# A nanobody against a helix-and-loop surface of XerD

## The site and the starting interface

A protein surface that mixes hydrocarbon with polar groups poses a double problem. A binder must cover the nonpolar side chains closely enough to displace water, while offering new partners to the polar groups it buries. The site considered here, a helical face and an adjoining loop on the tyrosine recombinase XerD from Clostridium, was such a surface. All structures and binding effects described below were computed, and none of the nanobodies was made or assayed.

Target sequence: MQSNKTCPLVEQYLDYLLIIKNRSENTILEYRTDLLMFFSYIIKLRNINIVDINFEQVNLEFIKSITLQDMYSFISYCQKSLNASAGTRARKIVSIRQFWKYLKTKAHVIENNIAEELETPKLPKRIPKYLNLEESVRLLLE

Starting nanobody (VHH): QVQLVESGGGLVQAGGSLRLSCAASGSISDAVHVGWYRQAPGKQRELVAAIYGGSRTDYADSVKGRFTLSRDNAKNTVYLQMNSLKPEDTAVYYCNVVGPQQYWGQGTQVTVSS

Residues are numbered sequentially along each chain, without an antibody numbering scheme.

In the starting model, Val32 of the nanobody's CDR1 lay against target Met37, Ser40, Tyr41 and Tyr77. The backbones of binder Ala31 and Gly99 formed hydrogen bonds with target Tyr77 and Ser40, respectively. Framework Tyr37 hydrogen-bonded to target Lys44 and to the backbone of the target's loop at Ile48 and Ile50. Each step mutated the parent sequence, meaning the best design up to that point, and was compared with it.

## CDR3 and CDR1 on the helical face

The first step, G99A+P100D, was computed to be highly unfavorable. In the parent, Gly99 of CDR3 made its backbone bond to target Ser40, and Pro100 rested on target Thr33 and Met37. The variant could not be placed reliably on the target. A methyl group may have crowded the close backbone approach, or a carboxylate may have been costly beside methionine, but the pair did not separate these possibilities.

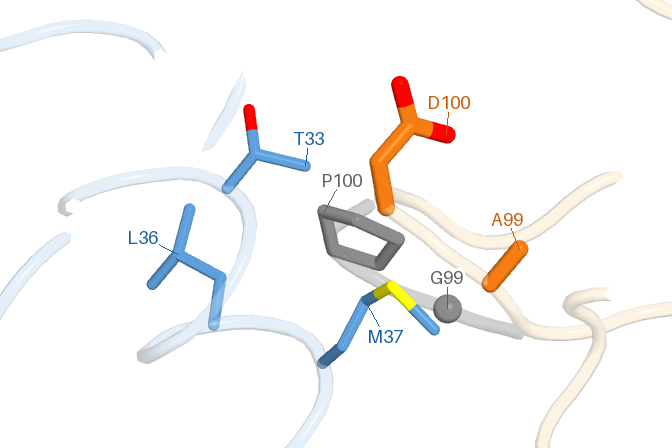
G99A+P100D near target Thr33, Leu36 and Met37, with old side chains in gray, new ones in orange and target residues in blue. Only one of the repeated predictions is pictured each time, with dashes for its possible hydrogen bonds; some don't hold up in repeat predictions, and the text doesn't count them.

With V32W+P100N, predicted binding was again much weaker. Binder Val32 had fitted among the target's methionine, serine and two tyrosines, where an indole would probably need more room. Asparagine also put a polar amide in place of the proline ring beside target Met37. No dependable complex emerged, so both explanations remained inferences.

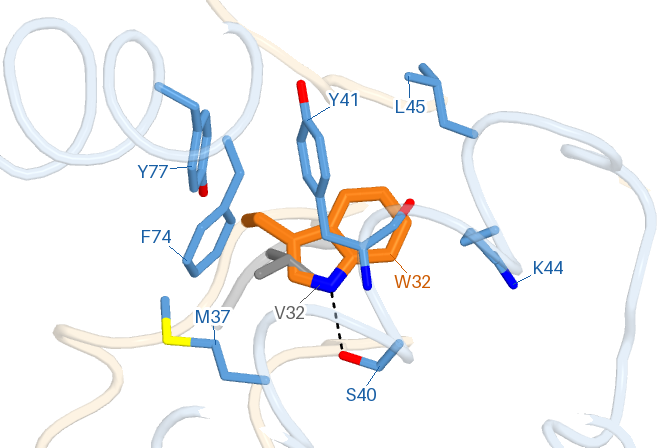
V32W with target Met37, Ser40, Tyr41, Lys44, Leu45, Phe74 and Tyr77.

V32L+G54V was expected to hurt, and its binding mode was uncertain. Leucine kept binder position 32 nonpolar but extended it, which might be enough to disturb a close fit. Gly54 in CDR2 had only grazed target Tyr77 and Ser81, although valine there could have restricted the loop's backbone. Either mutation might have been responsible.

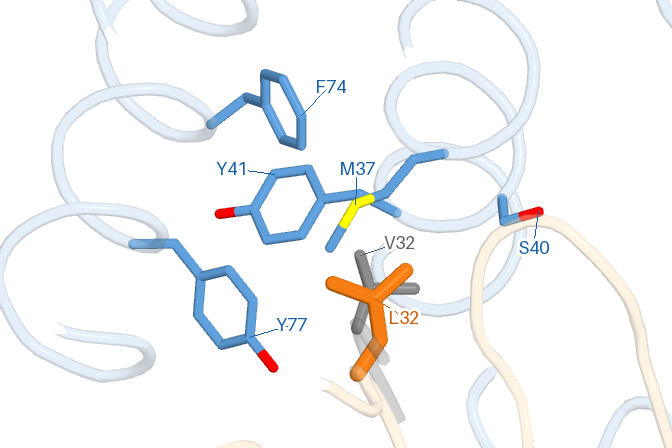
V32L among target Met37, Ser40, Tyr41, Phe74 and Tyr77.

## CDR3 and CDR2 across the helices and loop

Q102M, made alone, weakened predicted binding. The CDR3 glutamine had hydrogen-bonded to the backbone of target Val51 while lying against target Ile53. Methionine has similar reach but lacks the amide, so the loss of a polar partner for the target's loop was a plausible cause. The variant's own contacts could not be established.

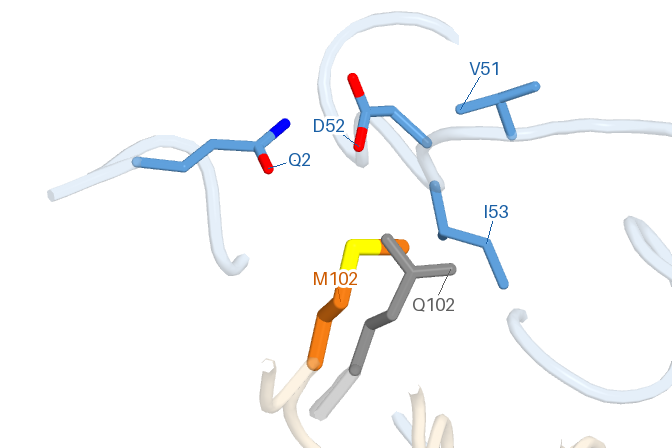
Q102M beside target Gln2, Val51, Asp52 and Ile53.

G53V left predicted binding essentially unchanged. Binder Gly53 in CDR2 had been at the fringe of target Tyr41 and Tyr77, and valine made fuller contact with Tyr41. Elsewhere, binder Gln102 gained a hydrogen bond to the backbone of target Ile53, while binder Tyr103 lost its contact with target Gln2. There was evidently room for valine but no net benefit, and glycine was retained.

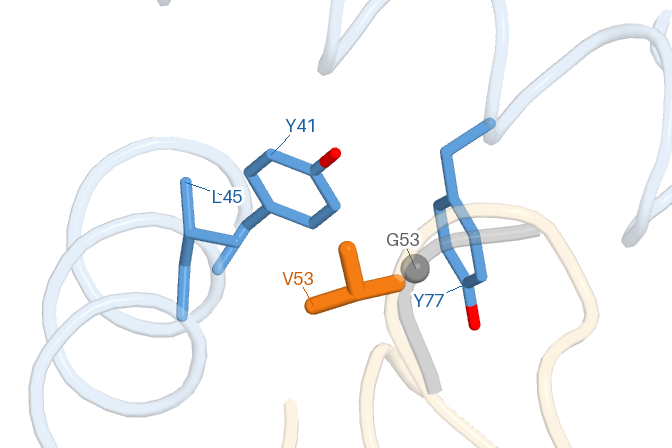
G53V near target Tyr41, Leu45 and Tyr77.

The CDR3 pair N96S+V98L proved strongly unfavorable in the calculation and gave no trustworthy complex. Binder Asn96 had only brushed target Lys44, whereas Val98 sat against target Ile53. The longer leucine may have crowded that contact or displaced the neighboring Gly99, though a structural role for the asparagine could not be excluded.

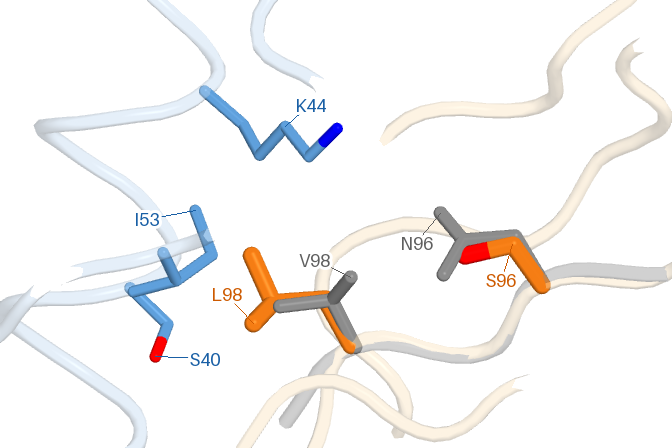
N96S+V98L laid onto the earlier design's pose, with target Ser40, Lys44 and Ile53.

Predicted binding was weaker for P100Y. Proline had presented a compact ring to target Thr33 and Met37, and with tyrosine the nanobody's placement became doubtful. Because this mutation stood alone, it suggested that a large aromatic side chain was poorly accommodated on this stretch of helix. The starting design remained the parent sequence.

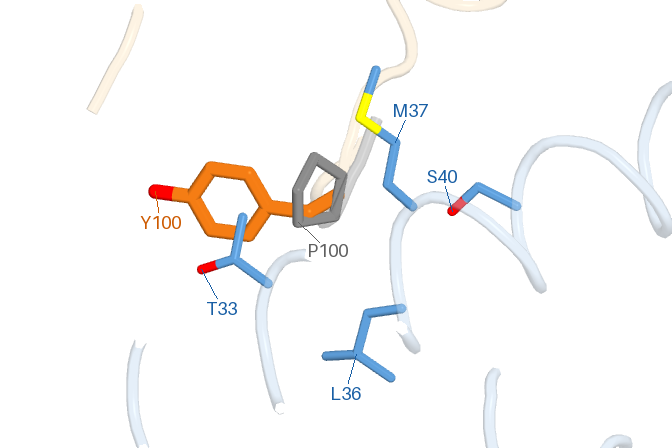
P100Y facing target Thr33, Leu36, Met37 and Ser40.

Y52V+P100S was computed to be favorable and became the parent sequence. In CDR2, Tyr52 had contacted only target Ile48, whereas valine reached Lys44, Leu45 and Ile48. The smaller branched side chain may have nestled more closely against the two aliphatic residues and the hydrocarbon stem of the lysine. Ser100 preserved the contacts with target Thr33 and Met37, showing that proline was not essential to them. Binder Gln102 also exchanged its contact with target Ile53 for a hydrogen bond to target Asp52. Neither mutation was tried alone, so the gain belonged to the pair.

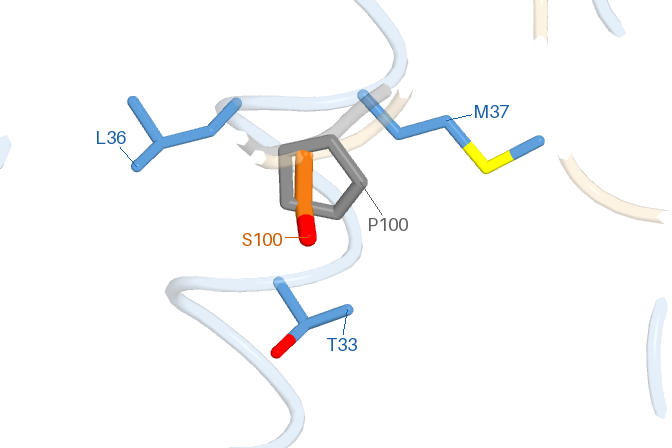
P100S beside target Thr33, Leu36 and Met37.

## CDR2 and the rim of the interface

For T57A, predicted binding fell sharply, and the complex was no longer well defined. Thr57 in CDR2 had no persistent contact with the target, so the contacts did not explain the result. Threonine favors extended backbone conformations and may have supported the strand adjoining the binding loop.

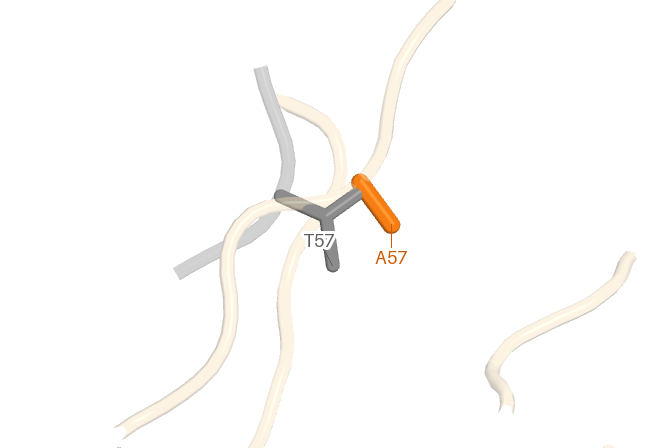
T57A, with no target residue close enough to be drawn.

G53I+Y103G was expected to hurt severely. Binder Gly53 had lightly touched target Tyr41, Tyr77 and Ser81, binder Tyr103 had skimmed target Gln2, and the variant lacked a credible placement. Since valine had been tolerated at binder position 53 in the earlier parent, isoleucine may have exceeded the available space. Alternatively, glycine may have loosened the base of CDR3.

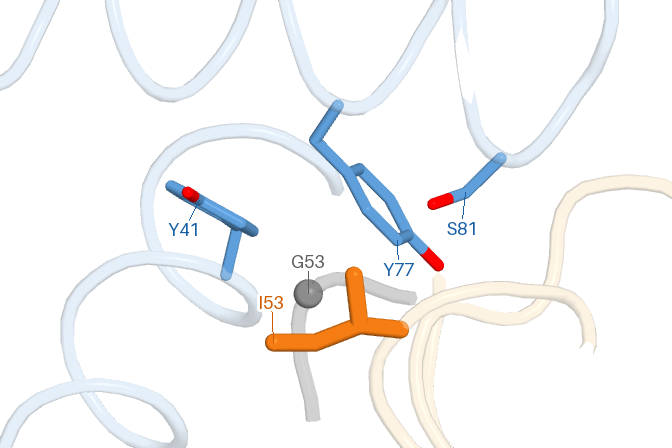
G53I near target Tyr41, Tyr77 and Ser81.

R56K+Y103H was computed to be about neutral and was not carried forward. Binder Arg56 and Tyr103 had made glancing contacts with target Leu45 and Gln2, respectively, and neither replacement engaged the target consistently. Keeping a positive charge at one position and an aromatic ring at the other may have been sufficient at the rim.

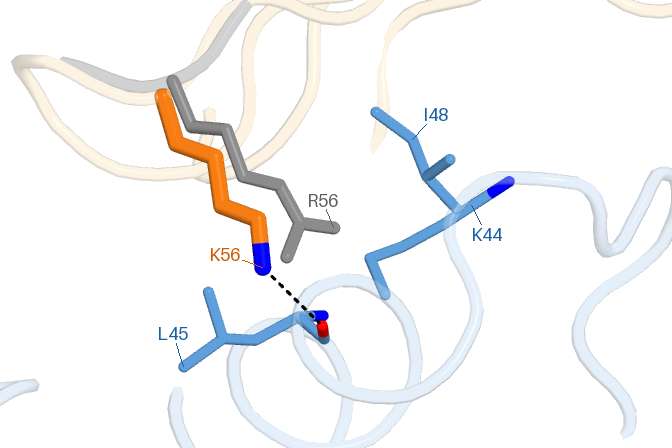
R56K near target Lys44, Leu45 and Ile48.

## Around target Lys44 and the CDR1 edge

A large drop in predicted binding followed H33R+R56Y, with no reliable model of the bound state. His33 in CDR1 had lain against target Lys44 and Ile48. Arginine would put a longer, positively charged side chain beside that lysine, inviting both crowding and repulsion. The simultaneous replacement of binder Arg56 near target Leu45 removed a charge and may also have contributed.

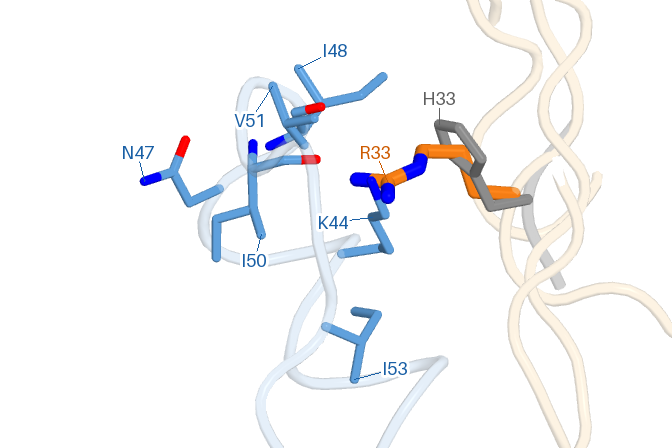
H33R laid onto the earlier design's pose, with target Lys44, Asn47, Ile48, Ile50, Val51 and Ile53.

V98L+G99D was likewise markedly unfavorable by prediction, and its position on the target was unresolved. The mutations altered both the valine against target Ile53 and the glycine bonded to target Ser40. Every variant that enlarged either residue had fared badly, consistent with CDR3 running close to the target here, although neither position was ever changed alone.

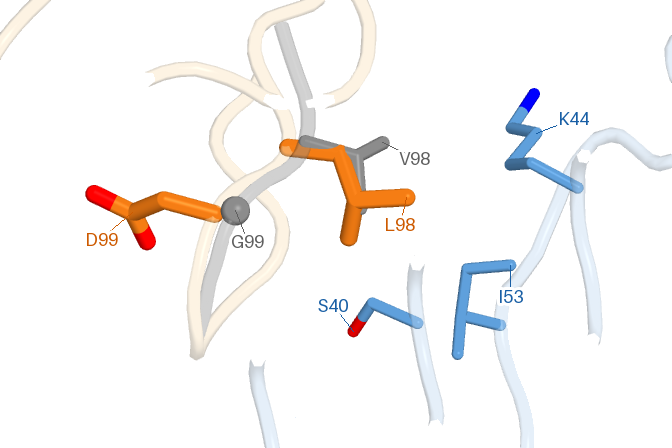
V98L+G99D beside target Ser40, Lys44 and Ile53.

S29P was expected to help and was incorporated into the parent sequence. Ser29 in CDR1 had made marginal contact with target Leu82, and proline made similarly faint contacts with Leu82 and Met37. So small a difference hardly accounted for the gain. Proline restricts backbone rotation and may have held CDR1 nearer its bound shape.

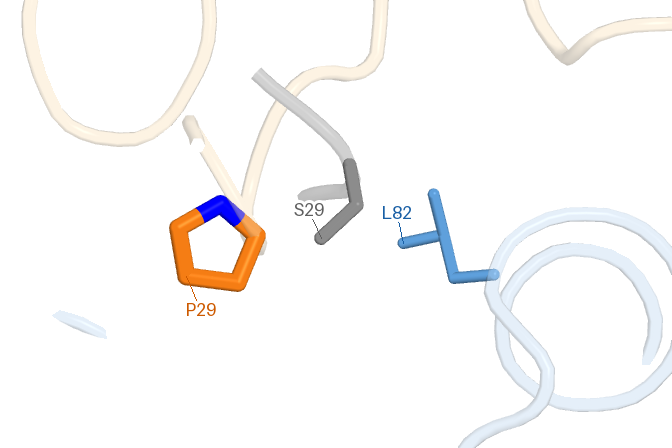
S29P near target Leu82.

With H33S, predicted binding was stronger, and this mutation was also kept. Serine retained the histidine's contact with target Lys44 but gave up the one with Ile48. Binder Tyr37, Val98 and Gln102 gained contacts with target Ile50, Lys44 and Ile53, respectively, while Gln102 lost its hydrogen bond to target Asp52. Removing the imidazole probably let the surrounding residues settle closer, a reading consistent with the poor result of the arginine-containing variant.

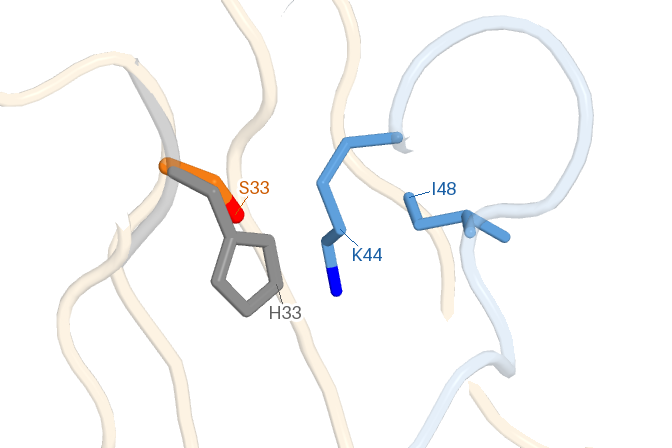
H33S beside target Lys44 and Ile48.

## What the target asks of a binder

The best design carried S29P+H33S+Y52V+P100S. Its predicted binding was much stronger than that of the starting nanobody, and its interface was modelled with confidence.

Final sequence: QVQLVESGGGLVQAGGSLRLSCAASGSIPDAVSVGWYRQAPGKQRELVAAIVGGSRTDYADSVKGRFTLSRDNAKNTVYLQMNSLKPEDTAVYYCNVVGSQQYWGQGTQVTVSS

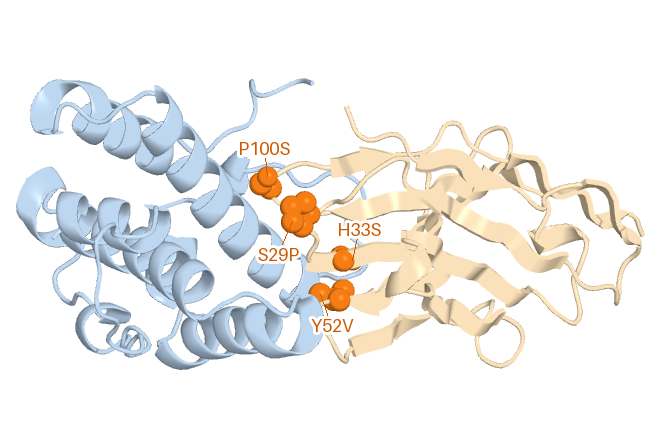
The final complex, with the target in pale blue, the binder in pale orange and side chains that differ from the start as orange spheres.

The predictions favored compact side chains against the helices. On the binder, these were Val32 among target Met37, Ser40, Tyr41 and Tyr77, Ser33 beside Lys44, and Val52 against Lys44, Leu45 and Ile48. In CDR3, Val98 met target Lys44 and Ile53, and Ser100 met Thr33, Leu36 and Met37. Backbone hydrogen bonds from binder Ala31 to target Tyr77 and from Gly99 to Ser40 were present in both the starting and final models.

The target's loop took a mixture of polar and nonpolar partners. Framework Tyr37 hydrogen-bonded to the backbone of target Ile50 as well as to Lys44, while binder Leu47 and Trp104 covered target Ile48 and Val51. Glutamine was preferred to methionine at binder position 102, although its hydrogen bonds varied between models. Away from the main contacts, the predictions favored Pro29 and Thr57, possibly for their effects on the nanobody's shape.

The clearest changes to avoid were tyrosine at binder position 100, methionine at 102 and alanine at 57. Evidence from paired mutations also argued, less firmly, against enlarging binder positions 32, 98 and 99 or placing arginine at position 33, beside the target's lysine.